Refining a minibinder against a Segetibacter response regulator domain

The starting design is a 65-residue helical minibinder that rests its first and third helices on a response regulatory domain-containing protein from Segetibacter. Every structure here is a prediction, and every effect comes from comparing computed interface scores, with nothing measured.

Target sequence: MGLGTVFEEQVEVTAKPRSMTNNVYKDAYPGLLEKVVLSVDDNEMNQLVIAKIMTNAGMKTVTVPNGAEAIKKLKEGLKPDFILMDLEMPVMNGMEASEFIRRNISSQIPIIINSGSVSDVQKWRLRRLGIDEFLEKPYSMKDVFSKLSKYAAVCPA

Starting design: QPESPEVREALEEFGEIIEALARRYGGPEAIERFKEEFRRLLREYFAQGKDSNQAAQAMVSYYSQ

Predicted structure:
């Protein structure tokens, strides 16, 4: 009952405000443990940061460099719990990929837009596809995990 | 002078990524400069109540444009 939240801390030292948040995200967002994110971004360095961020909640990340590869993975049977979609990519951009996925693959898999900026026109178009979650960079771990946790409780059901 | 535990932890967590960023956009001689830049960014972000992942994202975004 109060096991994990009460006895977790030994009160040995003075109660300094050390924010030890890296290890606590798994405890704070247990619904994300072992969930799979399909991360779609053409920037290899972004993908490294994204994968590192997701490990803080015990998540697994599958990375692809563009929309076409994302669609290929989904058609091959990948069942991600979430899709993190960048908008600006070569080959197939995030708007095109999002439209294809909603029309041809799944109306239900949560797509979260991960971009440095999203114009009002782009937001309007995405909302018409049922995509209303945006993570504007740079986002905190609390921001991303709270958004994903919302869908972890709903999406599997 | 002493580095805060939070900054040290963030450098341990993101250090390989910052080195990769340095090699890609500045060359191997830039690694220490990129790490020092990341330290300054971490201190600034922590003072604003932001976290290390925001600092890492910002630095990658700046160089990746």

The binder's first helix lies along a target helix bearing Glu44, Met45, Leu48, Val49 and Lys52. Its third helix touches that helix too and, with the preceding loop, reaches the target stretch from Pro138 to Met141. Each variant is built on the running best and compared with it.

The first variant is N53Q + A58L + V60T. Binder Asn53 sits against target Ile53 and Met141, Val60 against target Met45 and Asn46, and Ala58 makes no steady contact. Predicted affinity falls sharply. Gln53 hydrogen bonds to the backbone of target Tyr139 and Thr60 to Asn46, while Leu58 stays off the target. The contacts do not explain the loss, but extra hydrogen bonds are evidently no guarantee of a gain.

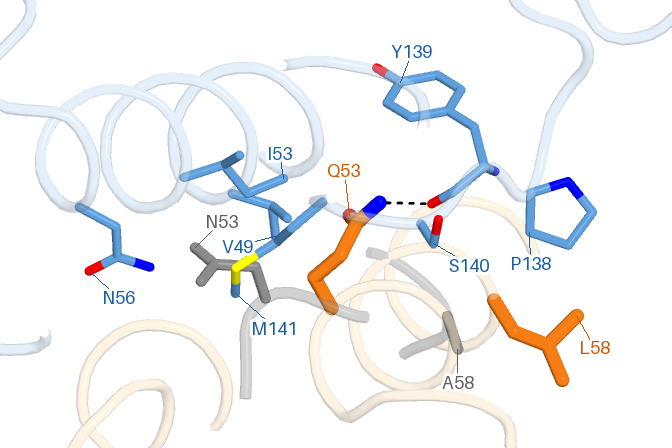
N53Q and A58L near target Ile53, Tyr139 and Met141, with old side chains gray, new ones orange and target residues blue. Only one of the repeated predictions is pictured each time, with dashes for its possible hydrogen bonds; the description keeps to bonds found in a majority of the models.

In E13D + F14W + R43Q, binder Glu13 and Phe14 both start against target Lys52, with Glu13 also hydrogen bonding to target Asn56 and Arg43 away from the interface. The set is predicted to boost binding and becomes the running best. Asp13 forms a salt bridge and a backbone hydrogen bond with Lys52, Trp14 covers both Lys52 and Val49, and Gln43 stays clear. Charge pairing and a broader ring are both plausible contributors.

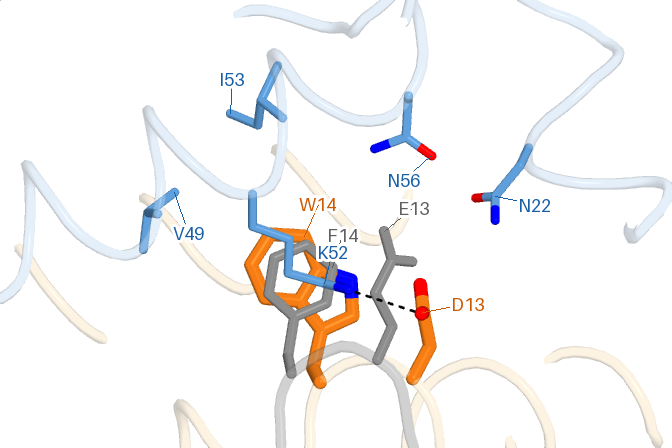
F14W and E13D beside target Val49, Lys52 and Asn56.

K50R alters a binder loop residue with no steady target contact. Predicted affinity holds level, and the change is not kept. Arg50 only grazes target Pro138, probably too lightly to matter.

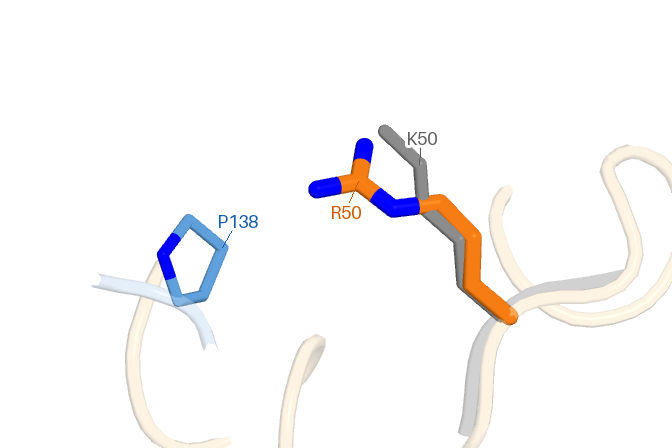
K50R near target Pro138.

Next is I17L + R24Q + Y25R. Binder Ile17 nestles against target Leu48, Val49 and Lys52, Arg24 pairs with Glu44 and leans on Met45, and Tyr25 brushes Asn43 and Met45. This variant is inferior by the score and is dropped. Leu17 touches Met45 and Val49 instead, Gln24 barely reaches Met45, and Arg25 has no steady partner. The salt bridges to Glu44 and Lys52 both vanish, a likely part of the cost.

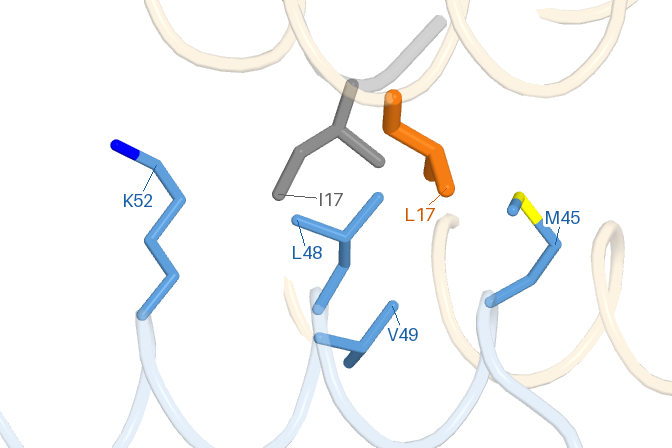
I17L among target Met45, Leu48, Val49 and Lys52.

Q57E acts on a binder glutamine that lies against target Pro138 and Tyr139 and hydrogen bonds to the Tyr139 backbone. The design is far less likely to bind, by the model. The pose shifts, Glu57 ends up on Val49, and binder Asp51 and Asn53 lose their hydrogen bonds to the target backbone. Glutamate matches glutamine in size but cannot donate a hydrogen bond, so the neutral amide seems to anchor this side.

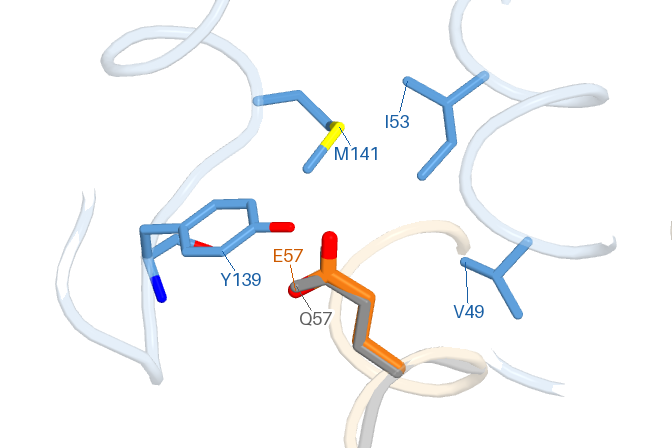
Q57E with target Val49, Ile53, Tyr139 and Met141, the old binder laid onto the new pose.

Q54R replaces a binder residue that spans target Pro138, Tyr139 and Ser140 and hydrogen bonds to the Pro138 backbone. The change is predicted to diminish binding greatly. Arg54 keeps only Ser140, and Asp51 and Asn53 again lose their backbone partners. The long, charged side chain probably cannot lie along the loop as glutamine does.

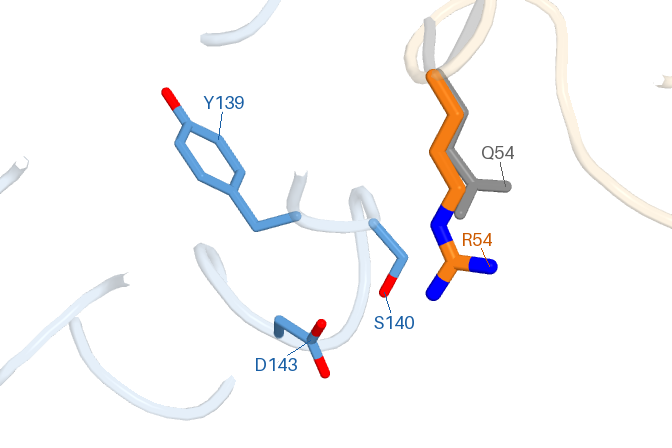
Q54R near target Tyr139, Ser140 and Asp143, the old binder laid onto the new pose.

L21D + R24K + Y25T changes three binder residues around target Met45: Leu21 rests on it, Arg24 touches it while pairing with Glu44, and Tyr25 skims it. Predicted affinity drops steeply. Lys24 preserves the salt bridge, but it, Thr25 and binder Ala20 all leave Met45, which now faces Asp21. A charge against that greasy side chain is a likely culprit, though it is not tested alone.

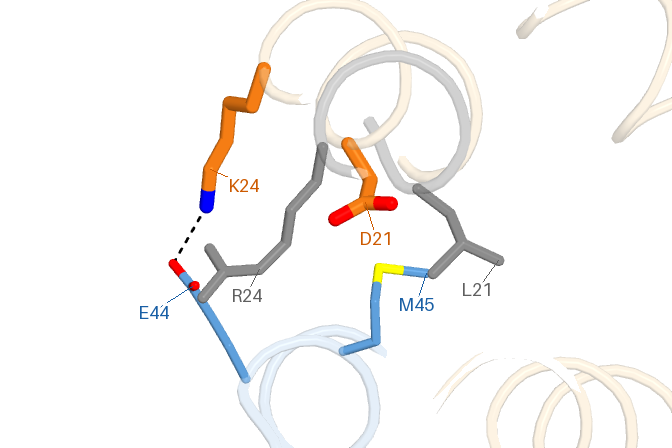
R24K and L21D beside target Glu44 and Met45, the old binder laid onto the new pose.

A20V enlarges a binder residue that touches target Met45. The score is about the same, so alanine stays. Val20 also reaches Leu48, suggesting spare room with little reward for filling it.

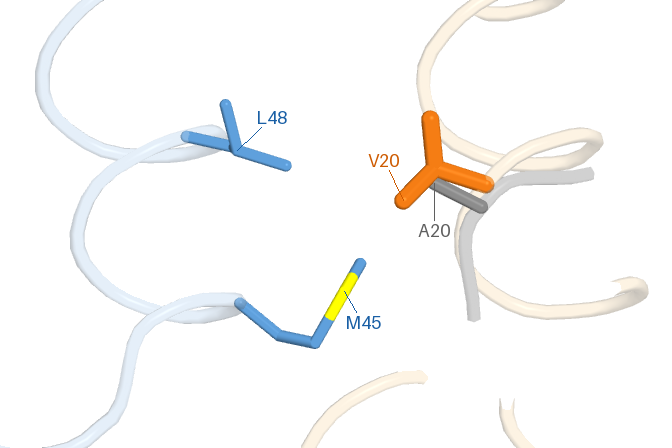
A20V beside target Met45 and Leu48.

L21W + Q57R replaces the binder's leucine on target Met45 and its glutamine on Pro138 and Tyr139. The variant is far inferior by the score. In a shifted pose, Trp21 covers Met45 and Val49, while Arg57 meets target Ile53, Tyr139 and Met141. Arg57 hydrogen bonds to Tyr139, but the backbone bonds from binder positions 51, 53 and 57 are gone. The resemblance to Q57E points toward position 57, though the bulky tryptophan may contribute.

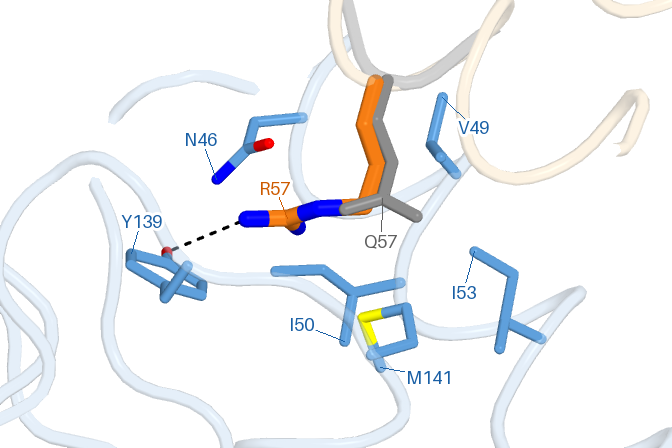
Q57R among target Val49, Ile53, Tyr139 and Met141, the old binder laid onto the new pose.

In D13V + L21A + Y25L, the outgoing binder residues are the aspartate paired with target Lys52, the leucine on Met45 and the tyrosine grazing Asn43 and Met45. The model finds binding much less likely. Val13 and Ala21 scarcely reach their old partners, and Leu25 makes no steady contact. The first helix has probably loosened at two places at once.

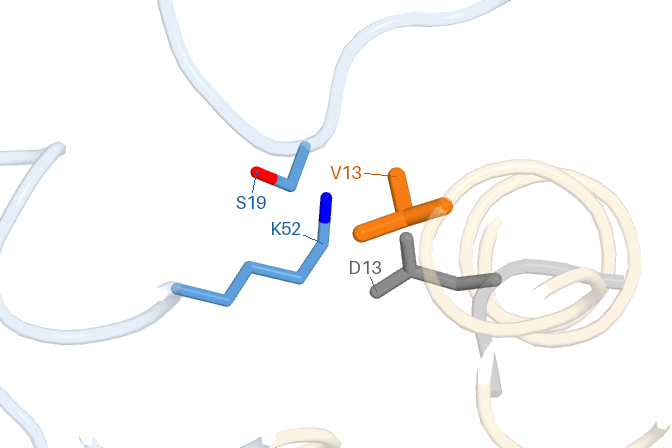
D13V near target Ser19 and Lys52.

R24K + A56M changes the binder arginine on target Glu44 and Met45, plus an alanine that has no steady contact in the running best. Predicted affinity rises, and both changes are carried forward. Lys24 keeps the arginine's contacts, while Met56 reaches target Val49. That added hydrophobic contact may explain the gain, but neither change is isolated.

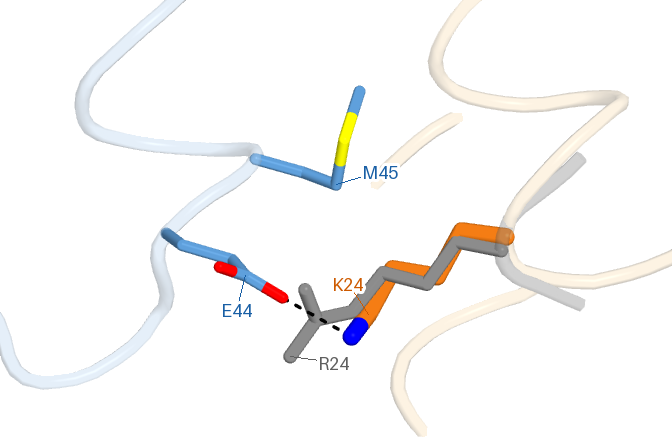
R24K beside target Glu44 and Met45.

I17W + Q54R replaces the binder's isoleucine on target Leu48, Val49 and Lys52 and its glutamine along Pro138 to Ser140. The pair is predicted to diminish binding severely. Trp17 retains those neighbors and hydrogen bonds to the Leu48 backbone, but Arg54 loses Pro138. Since Q54R alone carries a large penalty, this says little about tryptophan at 17.

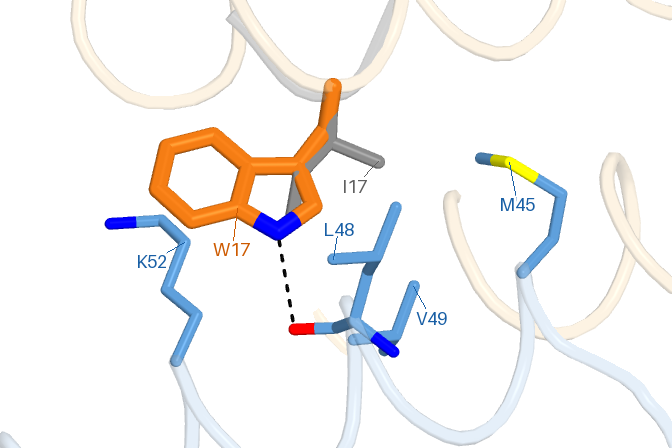
I17W among target Met45, Leu48, Val49 and Lys52.

A10H alters a first-helix residue without a steady target contact. Predicted binding is essentially unchanged, and the change is set aside. His10 finds no partner either, so the position appears to lie outside the interface.

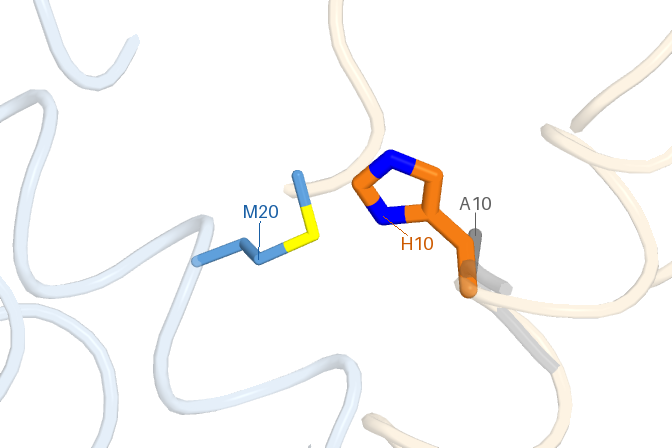
A10H with target Met20.

N53L replaces the binder asparagine that touches target Ile53 and Met141 and, in the running best, hydrogen bonds to the Tyr139 backbone. The variant is superior by the score and takes over as the running best. Leu53 gives up that bond and settles among Ile53, Tyr139 and Met141. Binder Trp14 now reaches target Ile53 and Gln57 gains another hydrogen bond to Tyr139, although Met56 leaves Val49. This largely nonpolar pocket seems to prefer leucine to a polar amide.

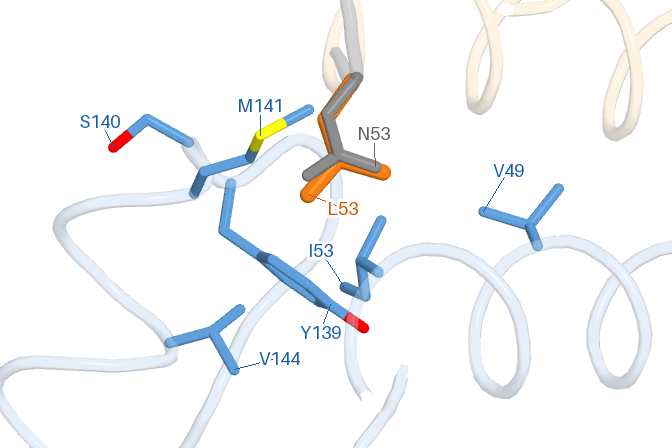
N53L among target Val49, Ile53, Tyr139, Met141 and Val144.

D13S removes the binder carboxylate paired with target Lys52. Predicted affinity hardly moves, and aspartate is retained. Ser13 keeps the backbone hydrogen bond without the salt bridge. The charge pair therefore looks dispensable, which suggests that its loss does not by itself explain the earlier drops.

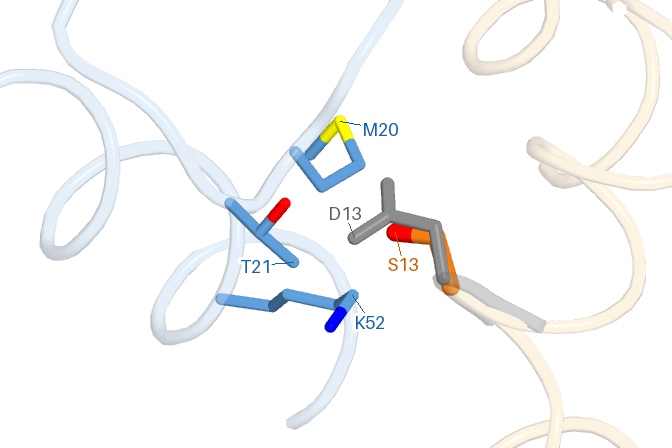
D13S near target Met20, Thr21 and Lys52.

I17F + Q54L again changes the binder residues on target Leu48, Val49 and Lys52 and along Pro138 to Ser140. The design is much less likely to bind, by the model. Phe17 trades Lys52 for Met45, while Leu54 keeps the glutamine's neighbors. Elsewhere, binder Trp14 leaves target Ile53, Val60 leaves Met45, and Gln57 loses its added bond to Tyr139. Either replacement could be unsettling the fit.

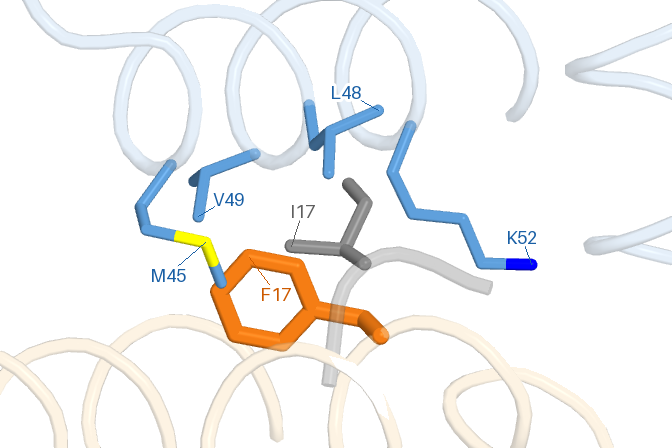
I17F among target Met45, Leu48, Val49 and Lys52.

R8K + L53K + Q57M changes a noncontacting binder arginine, the leucine among target Ile53, Tyr139 and Met141, and the glutamine bonded to Tyr139. Predicted affinity plunges. The pose shifts, with Lys53 against target Tyr25, Ile53 and Met141, Met57 against Ile53, Tyr139 and Met141, and Lys8 still clear. Binder Gln54 comes off Pro138. A charge in the nonpolar pocket and the lost hydrogen bonds probably both count against it.

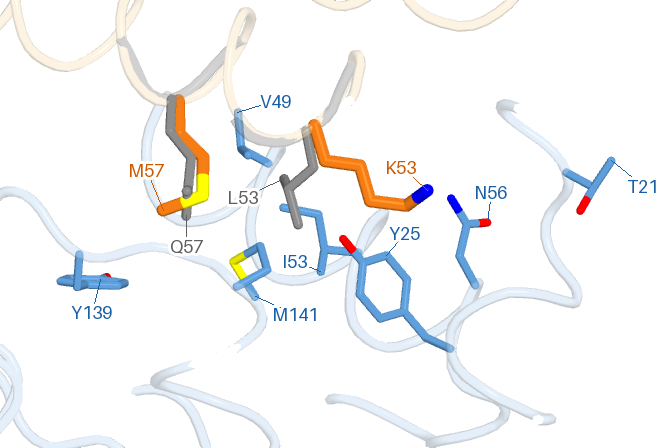
L53K and Q57M near target Tyr25, Ile53, Tyr139 and Met141, the old binder laid onto the new pose.

L53M + Q57M + S64N replaces the same pocket leucine and Tyr139-bonded glutamine, along with the binder serine that hydrogen bonds to target Asn43. The variant is inferior by the score and is not kept. Met53 extends to Val49 and Val144, and Asn64 preserves the Asn43 bond. Met57 lies along Lys137 to Tyr139 without hydrogen bonding, and binder Gln54 again leaves Pro138. Wider packing apparently cannot make up for losing the amide at 57.

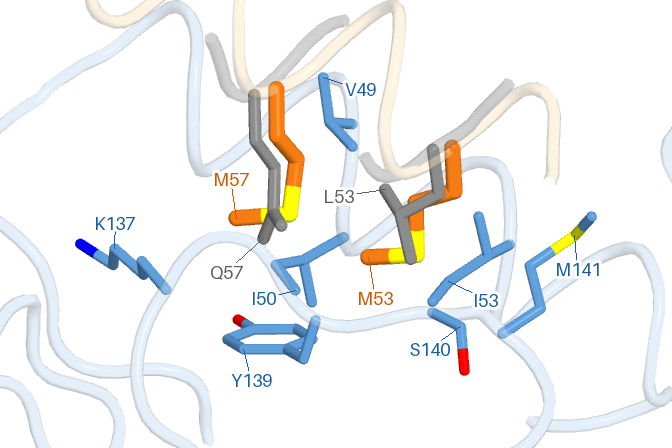
L53M and Q57M among target Val49, Ile53, Lys137, Tyr139 and Met141.

The best design overall carries E13D + F14W + R24K + R43Q + N53L + A56M. It is far superior to the start by the score, and its predicted interface is confident.

Final design: QPESPEVREALEDWGEIIEALARKYGGPEAIERFKEEFRRLLQEYFAQGKDSLQAMQAMVSYYSQ

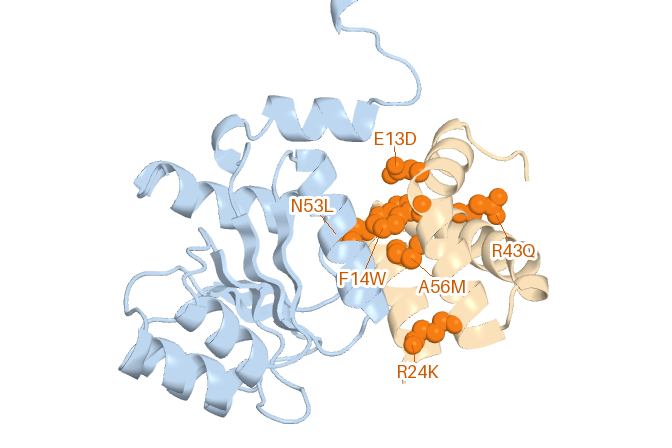
The whole final complex, with the target pale blue, the binder pale orange and side chains that differ from the start as orange spheres.

Against this target, the predictions favor neutral amides along the loop from Pro138 to Ser140. Binder Gln54 and Gln57 have the clearest support, since every variant replacing either scores lower, and Q54R and Q57E each do so heavily on their own. Beside them, Asp51 hydrogen bonds to the target's Met141 backbone, and position 53 does best with leucine among target Ile53, Tyr139 and Met141.

Along the target helix, the predictions favor nonpolar cover, with the evidence coming mostly from combined changes: binder Trp14 and Ile17 over Val49 and Lys52, and Leu21 and Val60 on Met45. Lysine or arginine at 24 pairs with target Glu44, while 13 accepts aspartate or serine, and 10, 20 and 50 tolerate the replacements tried. The things to avoid are charges at binder positions 54 and 57, probably also at 21 and 53, and extra packing that comes at the expense of the hydrogen bonds from Gln57 to target Tyr139.